# An antibody on uL29: a walk through the interface

The target is the large ribosomal subunit protein uL29 from Planctomycetota.

Target sequence: MTPAEVKKLSIEDLRAEATRLRRDIFELRCRTTSDKIPDNSRIGKSRKDLARVLTEQTARRAATKTAATAAKN

The starting design is an antibody Fv, with heavy chain HC and light chain LC, each numbered sequentially from its own first residue.

Starting design: VH: DVKLVESGGGLVKLGGSLKLSCAASGFNFEYYDMSWVRQTPEKRLELVAVIRGHLGLTYYPDTVKGRFTISRDNAQNTLYLQMSSLKSEDTALYYCARSSITHSYAIDYWGQGTTLTVSS VL: DVVMTQTPLSLPVSLGDQASISCRSSQSLLNSDGYTFLHWYLQKPGQSPKLLIYKISNRFSGVPDRFSGSGSGTDFTLKISRVEAEDLGVYFCSQVVDDSTTFGGGTKLEIK

The structures and binding effects described here were computed, not measured; they are plausible, but they remain predictions.

## LC CDR1 beside Arg15 and Thr19

The first step was a single substitution, LC p.Asp33Glu, with the starting design as the reference. Asp33 lies in CDR1 of the light chain, where it made only slight contact with the target's Arg15, Ala16 and Thr19. When binding to the target was assessed for the p.Asp33Glu variant, it was predicted to bind about as strongly as the reference, which therefore stayed unchanged. Glu33 still only grazed Arg15 and Thr19. The negative charge was kept and no firm contact was gained, which probably explains why so little changed.

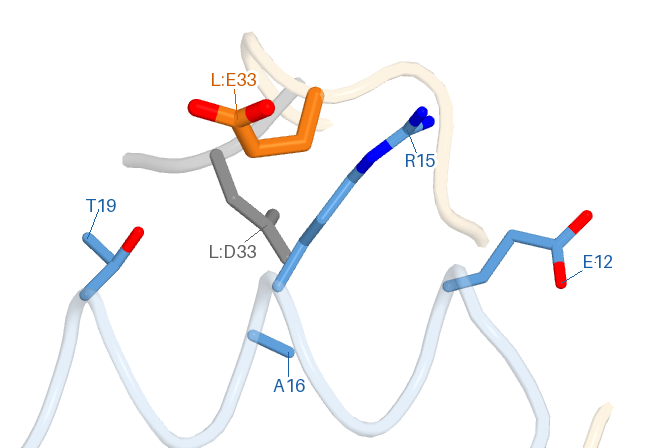
LC p.Asp33Glu beside target residues Glu12, Arg15, Ala16 and Thr19, with the old side chain in gray, the new one in orange and the target's residues in blue. The close-ups each come from a single predicted structure, whose polar contacts are dashed; the text goes by what most predictions agree on, which may be fewer bonds.

## HC CDR2 and CDR3, from Arg31 to Glu17

The second step made HC p.Thr58Glu. Thr58, in CDR2 of the heavy chain, had no steady contact with the target. For the p.Thr58Glu variant, the interface with the target was predicted to be better, and the substitution was carried forward into the reference. Glu58 formed a salt bridge with the target's Arg31. A likely reason is simple charge pairing: an acid was placed within reach of a base that the old side chain had left unused.

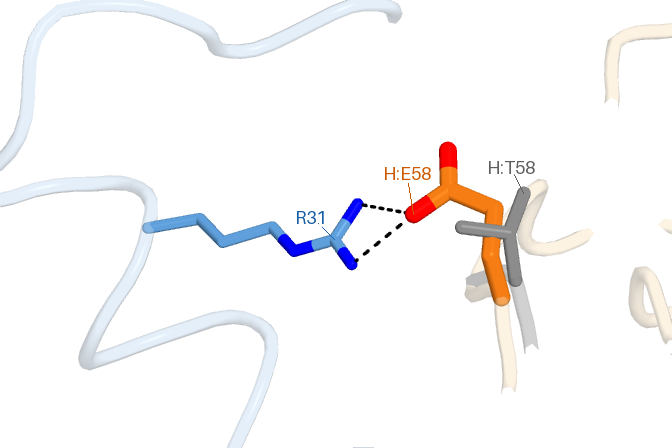
HC p.Thr58Glu and target residue Arg31.

The third step made HC p.Tyr105Gln, in CDR3. Tyr105 hydrogen-bonded to the target's Glu17 and packed against its Arg20. Set against the reference, the p.Tyr105Gln variant was predicted to be superior in binding, and Gln105 was kept. It still packed on Arg20 but no longer bonded to Glu17. Around it, HC Arg52 gained a salt bridge with Glu17, LC Asp33 gained a hydrogen bond to Thr19, and LC Tyr35 packed on Glu12, while HC Ile101 lost its packing on Asp13 and Glu17 and LC Lys55 lost its salt bridge with Asp13. With contacts both won and lost, the cause is uncertain; one possibility is that Glu17 was better served by a charged partner than by the tyrosine.

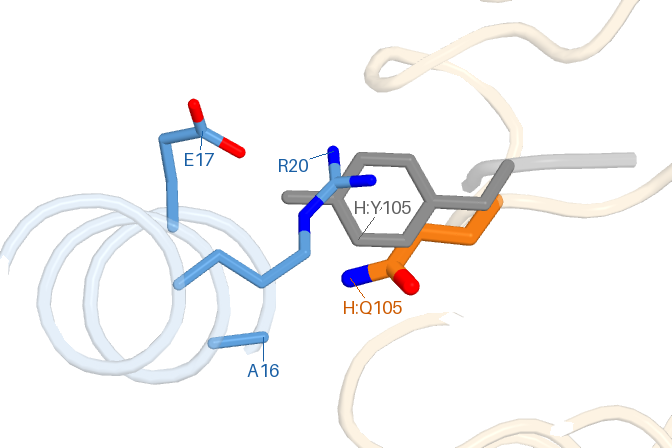
HC p.Tyr105Gln with target residues Ala16, Glu17 and Arg20.

## Three loops around Asp24, Leu9 and Glu12

The fourth step combined HC p.Leu55Ser, HC p.Ile101Val and LC p.Tyr35Asn. Leu55, in CDR2, packed on the target's Ser46 and made a hydrogen bond to Arg42 through its own backbone. Ile101, in CDR3, packed on Leu9, and LC Tyr35, in CDR1, packed on Glu12 and Ala16. The triple variant was assessed for binding to the target and was predicted to bind more strongly than the reference, so all three substitutions were carried forward.

Ser55 hydrogen-bonded to Asp24 and packed on it, keeping the backbone bond to Arg42. Val101 packed on Met1, Leu9 and Glu17. Asn35 packed on Glu12 and hydrogen-bonded to its backbone. Elsewhere, HC Glu30 gained a salt bridge with Lys45 and HC Tyr31 met Met1, although the salt bridge between HC Glu58 and Arg31 was lost. Two of the new side chains are small or polar and found polar partners, which may have helped, but the step cannot say which substitution mattered.

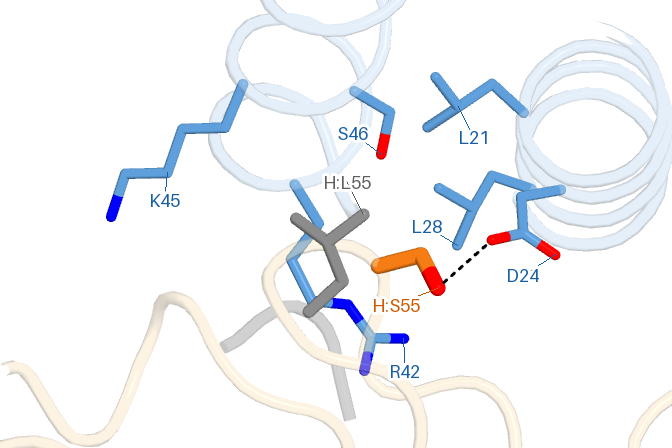
HC p.Leu55Ser among target residues Leu21, Asp24, Leu28, Arg42, Lys45 and Ser46.

## HC CDR1 and CDR2, from Met1 to Asp49

The fifth step combined three HC substitutions, p.Tyr31Leu, p.Tyr59Gln and p.Gln105Trp. Tyr31, in CDR1, packed on the target's Met1, Thr2 and Pro3 and shared a backbone-to-backbone hydrogen bond with Met1. Tyr59, in CDR2, hydrogen-bonded to Arg23 and Asp24 and packed on Arg23, while Gln105 packed on Arg20. For this variant, the interface with the target was predicted to be far worse, and the reference stood. Leu31 kept only slight contact with Met1, and Gln59 had no steady contact. Trp105 packed on Glu17 and Arg20, yet HC Arg52 lost its salt bridge with Glu17. The bulky tryptophan may have disturbed that charge pair, though the three effects cannot be separated.

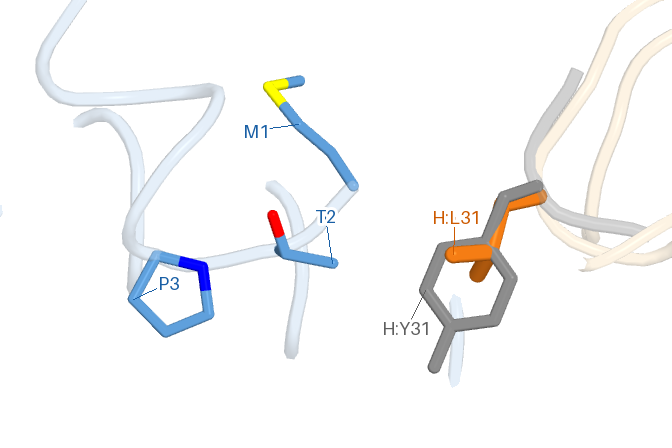
HC p.Tyr31Leu near target residues Met1, Thr2 and Pro3.

The sixth step tested HC p.Ser55Arg alone. Ser55 hydrogen-bonded to Asp24, packed on it, and held Arg42 through its backbone. Set against the reference, the p.Ser55Arg variant was predicted to be far inferior in binding, and Ser55 was retained. Arg55 did form salt bridges with Asp24 and Asp49 and packed on Leu21, Lys45 and Ser46. It also came close to Arg20, and the salt bridges from HC Glu30 to Lys45 and from HC Arg52 to Glu17 disappeared. A large positive side chain probably sits poorly among the target's own basic residues, even with acids in reach.

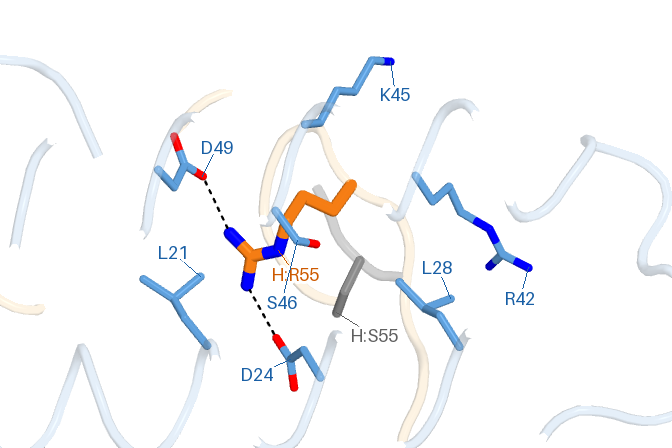
HC p.Ser55Arg with target residues Leu21, Asp24, Leu28, Arg42, Lys45, Ser46 and Asp49.

The seventh step joined HC p.Tyr31Pro with LC p.Asn35Met and LC p.Phe37Met. Tyr31 had its contacts with Met1, Thr2 and Pro3; Asn35 packed on Glu12 and hydrogen-bonded to its backbone; Phe37, also in LC CDR1, packed on Ala16. Assessed for binding to the target, the triple variant was predicted to bind about as strongly as the reference, which was left as it was. Pro31 only brushed Met1 and Met37 had no steady contact, whereas Met35 packed on Glu12, Asp13 and Ala16. The wider packing at position 35 may have offset the losses.

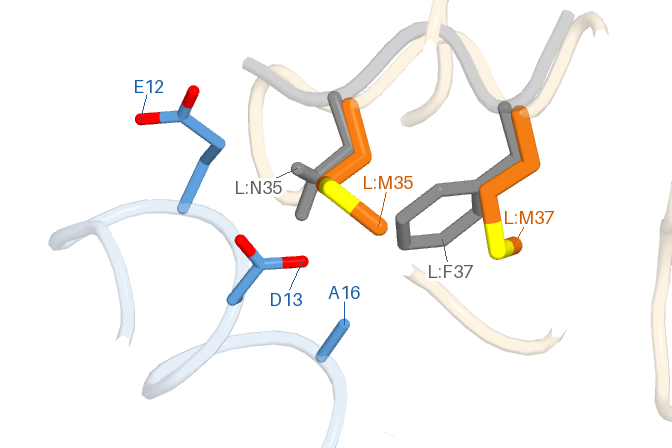
LC p.Asn35Met and p.Phe37Met with target residues Glu12, Asp13 and Ala16.

The eighth step combined HC p.His54Met, HC p.Ser55Gln and LC p.Asp98Gln. His54, in CDR2, packed on Lys45 and hydrogen-bonded to Asp49. Ser55 had its bonds to Asp24 and Arg42, and LC Asp98, in CDR3, lay close to Arg23 without a firm contact. For this variant, the interface with the target was predicted to be far worse, and none of it was kept. Met54 still packed on Lys45 but lost Asp49, Gln55 kept both hydrogen bonds, and Gln98 remained only near Arg23. Salt bridges from HC Glu30 to Lys45 and from LC Lys55 to Asp13 were also lost. Nonpolar methionine cannot replace histidine's hydrogen bond, which may be part of the cause.

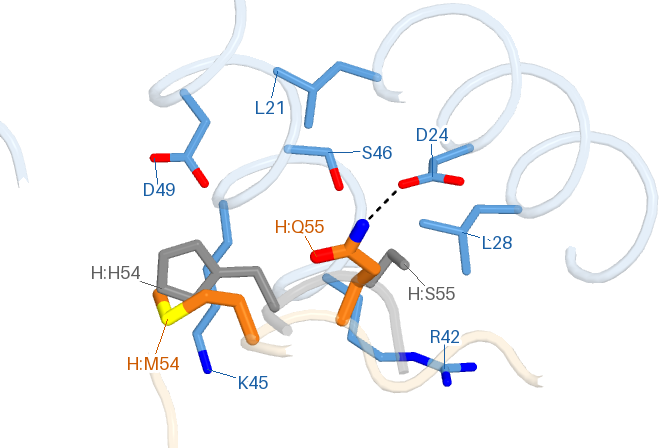
HC p.His54Met and p.Ser55Gln with target residues Leu21, Asp24, Leu28, Arg42, Lys45, Ser46 and Asp49.

## HC Arg52 and its neighbours

The ninth step was HC p.Arg52Tyr alone. Arg52, in CDR2, made salt bridges with Glu17 and Asp24 and packed on Arg20, despite the like charges of Arg20 and Arg23 nearby. Set against the reference, the p.Arg52Tyr variant was predicted to be far inferior in binding, and Arg52 stayed. Tyr52 touched Arg20, Arg23 and Asp24 only lightly. A neutral side chain cannot form the two salt bridges, which is the likeliest reason.

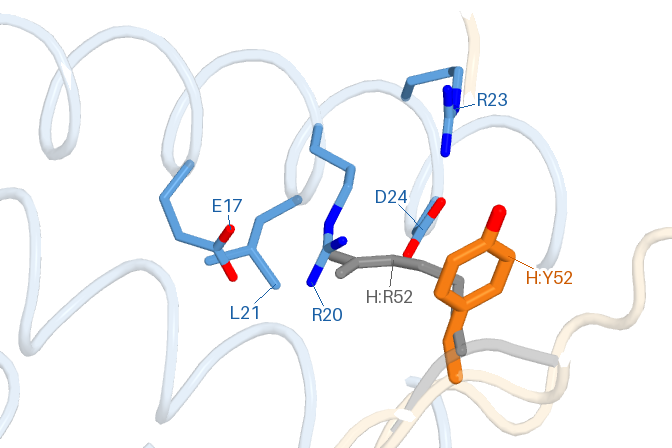
HC p.Arg52Tyr with target residues Glu17, Arg20, Leu21, Arg23 and Asp24.

The tenth step combined HC p.Tyr59Asp, HC p.Thr102Glu and LC p.Phe37Tyr. Tyr59 contacted Arg23 and Asp24, Thr102 in CDR3 packed on Glu5, and Phe37 packed on Ala16. Assessed for binding to the target, the variant was predicted to bind less strongly than the reference, so it was set aside. Asp59 had no steady contact, Glu102 packed on Lys8 instead of Glu5, and Tyr37 only skimmed Ala16. Both new acids replaced side chains that had been touching target acids, so repulsion is one plausible factor.

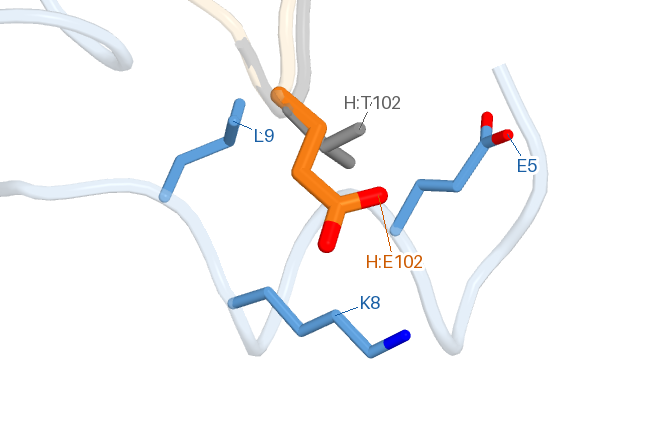
HC p.Thr102Glu with target residues Glu5, Lys8 and Leu9.

The eleventh step returned to Arg52 with HC p.Arg52Asn, which put the same salt bridges to Glu17 and Asp24 at stake. For the p.Arg52Asn variant, the interface with the target was predicted to be worse, and the reference was unchanged. Asn52 made only slight contact with Arg20 and Asp24. Asparagine is polar but shorter and uncharged, so it probably could not make up for the lost charge pairs.

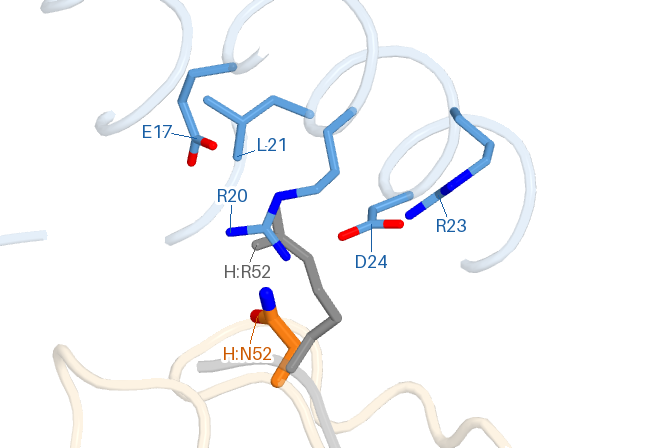
HC p.Arg52Asn with target residues Glu17, Arg20, Leu21, Arg23 and Asp24.

## HC Tyr59 and LC Asp99 around Arg23

The twelfth step isolated position 59 with HC p.Tyr59Leu, removing the side chain that hydrogen-bonded to Arg23 and Asp24. Set against the reference, the p.Tyr59Leu variant was predicted to be indistinguishable in binding, and Tyr59 was left in place. Leu59 had no steady contact with the target. The modelled contacts of Tyr59 therefore seem to contribute little, though the contacts themselves do not show why.

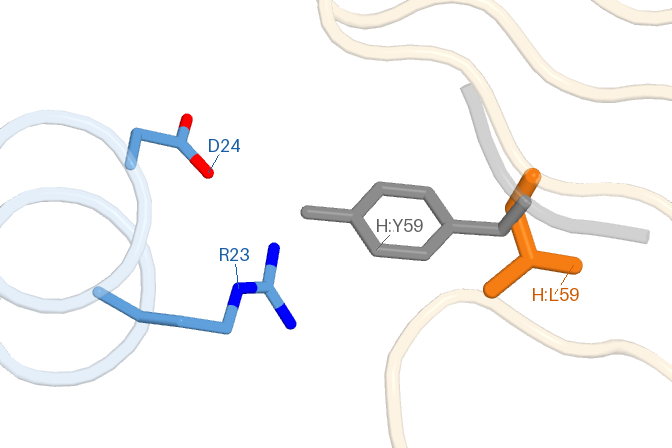
HC p.Tyr59Leu with target residues Arg23 and Asp24.

The thirteenth step was LC p.Asp99Ser. Asp99, in CDR3, formed salt bridges with Arg20 and Arg23. Assessed for binding to the target, the p.Asp99Ser variant was predicted to bind about as strongly as the reference, which stood. Ser99 only brushed Arg20, but the neighbouring LC Asp98 took up a salt bridge with Arg23. One acid may have covered for the other.

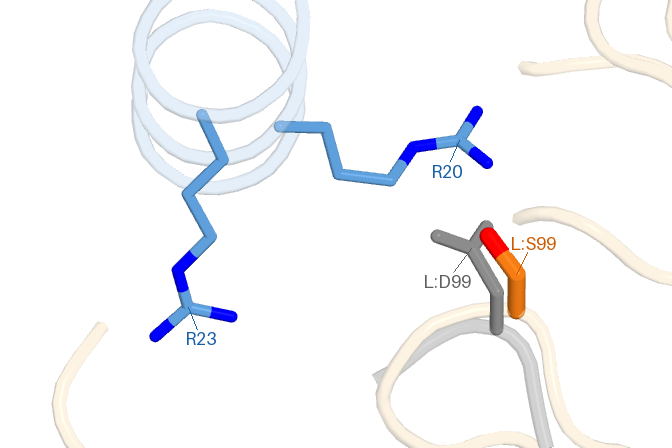
LC p.Asp99Ser with target residues Arg20 and Arg23.

## HC Ser55 and the loops on either side

The fourteenth step combined HC p.Ser55Gly, HC p.Tyr59Trp and LC p.Asp33Arg. Ser55 held Asp24 and Arg42, Tyr59 met Arg23 and Asp24, and LC Asp33 packed on Arg15 and hydrogen-bonded to it through its backbone. For this variant, the interface with the target was predicted to be worse, and nothing was carried forward. Gly55 made only slight contacts, and neither Trp59 nor Arg33 had a steady one. Turning an acid into a base beside Arg15 is an unfavourable change of charge, but the loss of Ser55 may matter as much.

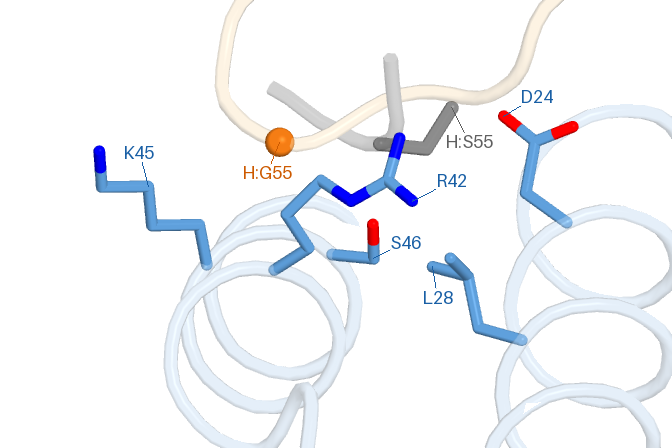
HC p.Ser55Gly with target residues Asp24, Leu28, Arg42, Lys45 and Ser46.

The fifteenth step combined HC p.Ser55Met, HC p.Leu57Phe and HC p.Val101Pro. Besides Ser55, it altered Leu57, which packed on Asp24, Glu27, Leu28 and Arg31, and Val101, which packed on Met1, Leu9 and Glu17. Set against the reference, the variant was predicted to be far inferior in binding, and the reference was retained. Met55 kept its backbone bond to Arg42 but lost Asp24, Phe57 lost Leu28, and Pro101 kept all its packing. Methionine's lack of a hydrogen-bonding group may have hurt, but these modest changes do not fully explain so large a drop.

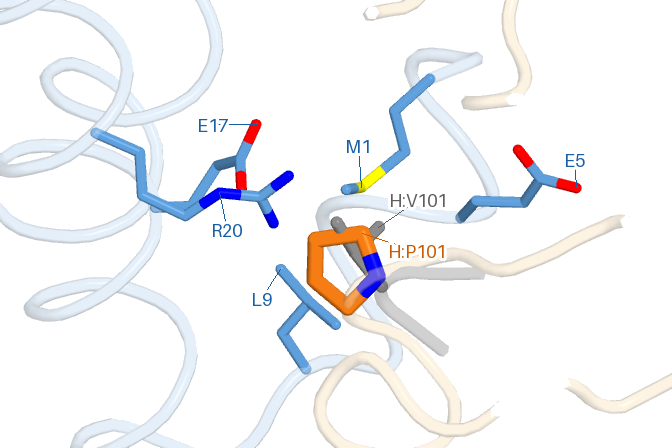
HC p.Val101Pro with target residues Met1, Glu5, Leu9, Glu17 and Arg20.

The sixteenth step joined HC p.Tyr31Phe with LC p.Asn35Thr and LC p.Phe37Leu. The old residues met Met1, Thr2 and Pro3; Glu12; and Ala16, respectively. Assessed for binding to the target, the variant was predicted to bind about as strongly as the reference, which did not change. Phe31 kept the backbone bond to Met1 and packed on Met1 and Thr2, Thr35 packed on Glu12, and Leu37 only grazed Asp13. Phe31 is still aromatic, which may be why that corner held.

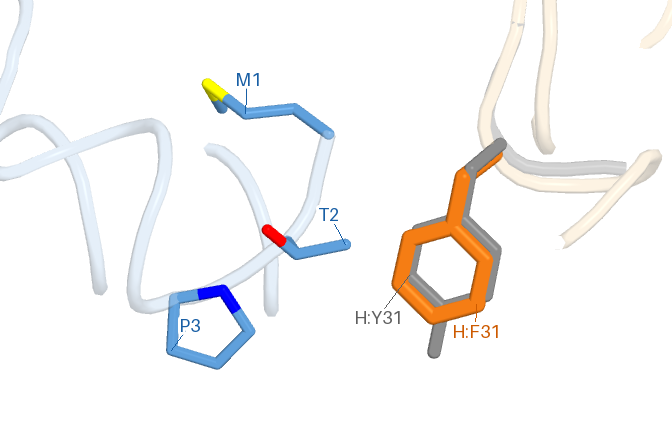
HC p.Tyr31Phe with target residues Met1, Thr2 and Pro3.

## HC CDR1 together with Arg52

The seventeenth step combined HC p.Tyr31Leu, HC p.Arg52Pro and HC p.Leu57Phe, altering the contacts with Met1 to Pro3, the salt bridges to Glu17 and Asp24, and the packing from Asp24 to Arg31. For this variant, the interface with the target was predicted to be far worse, and the reference stood. The model did not place the variant reliably on the target, so no new contacts can be described. Loss of the charge at position 52 is a reasonable suspect, but not an isolated one.

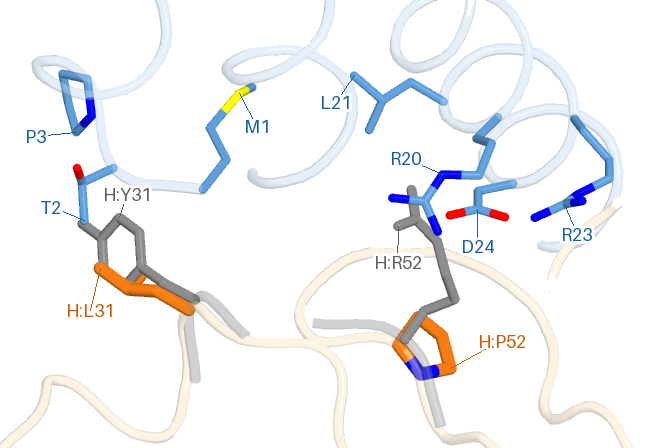
HC p.Tyr31Leu and p.Arg52Pro, laid onto the reference's pose, with target residues Met1, Thr2, Pro3, Arg20, Leu21, Arg23 and Asp24.

The eighteenth step combined HC p.Tyr32Phe, HC p.Asp33Asn and HC p.Arg52Gln. In CDR1, Tyr32 hydrogen-bonded to Glu5 and Asp33 formed a salt bridge with Arg20; Arg52 had its usual partners. Set against the reference, the variant was predicted to be far inferior in binding, and it was not adopted. Phe32 packed on Glu5 without the hydrogen bond, Asn33 barely met Arg20, and Gln52 hydrogen-bonded to Arg20 but formed no salt bridge. The substitutions removed charge on both chains' shared boundary, a likely but unseparated cause.

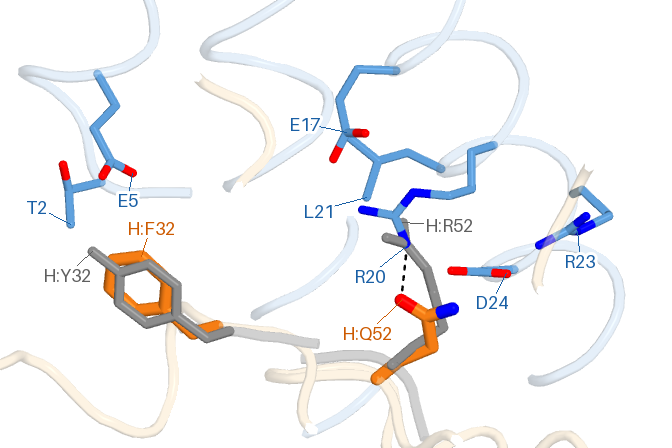
HC p.Tyr32Phe and p.Arg52Gln with target residues Thr2, Glu5, Glu17, Arg20, Leu21, Arg23 and Asp24.

## The whole interface

The best design overall was the reference reached at the fourth step. It carries HC p.Thr58Glu, p.Tyr105Gln, p.Leu55Ser and p.Ile101Val with LC p.Tyr35Asn, and is predicted to bind far more strongly than the starting design. Its modelled interface is held with moderate confidence.

Final design: VH: DVKLVESGGGLVKLGGSLKLSCAASGFNFEYYDMSWVRQTPEKRLELVAVIRGHSGLEYYPDTVKGRFTISRDNAQNTLYLQMSSLKSEDTALYYCARSSVTHSQAIDYWGQGTTLTVSS VL: DVVMTQTPLSLPVSLGDQASISCRSSQSLLNSDGNTFLHWYLQKPGQSPKLLIYKISNRFSGVPDRFSGSGSGTDFTLKISRVEAEDLGVYFCSQVVDDSTTFGGGTKLEIK

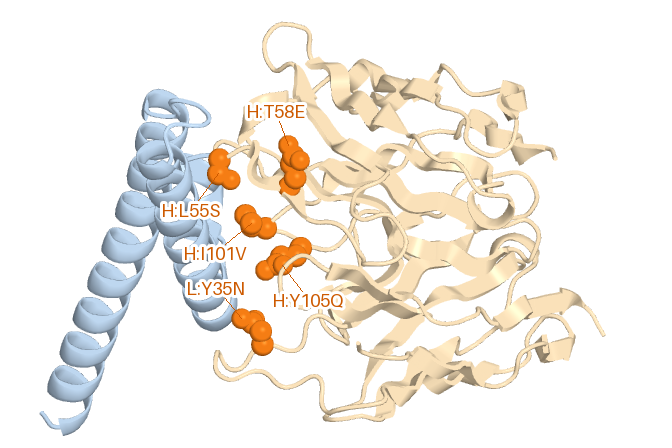
The whole final complex, with the target in pale blue, the binder in pale orange and the side chains that differ from the start as orange spheres.

## What uL29 wants from a binder

The predictions favor a binder that answers this target's mixture of acids and bases with matched charges. The clearest position is HC 52, which wants arginine, facing Glu17 and Asp24. Tyrosine and asparagine each weakened predicted binding on their own, and proline and glutamine appeared only in combinations that fell far behind.

HC 55 favors a small, polar serine beside Asp24 and Arg42. Arginine there was strongly unfavourable by itself; glycine, glutamine and methionine also came with losses, but always in company. At HC 105, glutamine was preferred to tyrosine, while tryptophan was seen only in a failing combination. At HC 58, glutamate was preferred to threonine, although its salt bridge with Arg31 was not present in every model.

Other positions look more forgiving. HC Tyr59 could become leucine, and LC Asp99 serine, without predicted cost. Combinations with proline or phenylalanine at HC 31, methionine or threonine at LC 35, and methionine or leucine at LC 37 also held level. HC Asp33 and Tyr32 pair sensibly with Arg20 and Glu5, but their value was never tested separately.

What to avoid, on these predictions, is removing the positive charge at HC 52 or adding a bulky one at HC 55. More generally, a new contact is not enough: Arg55 gained two salt bridges and still lost ground.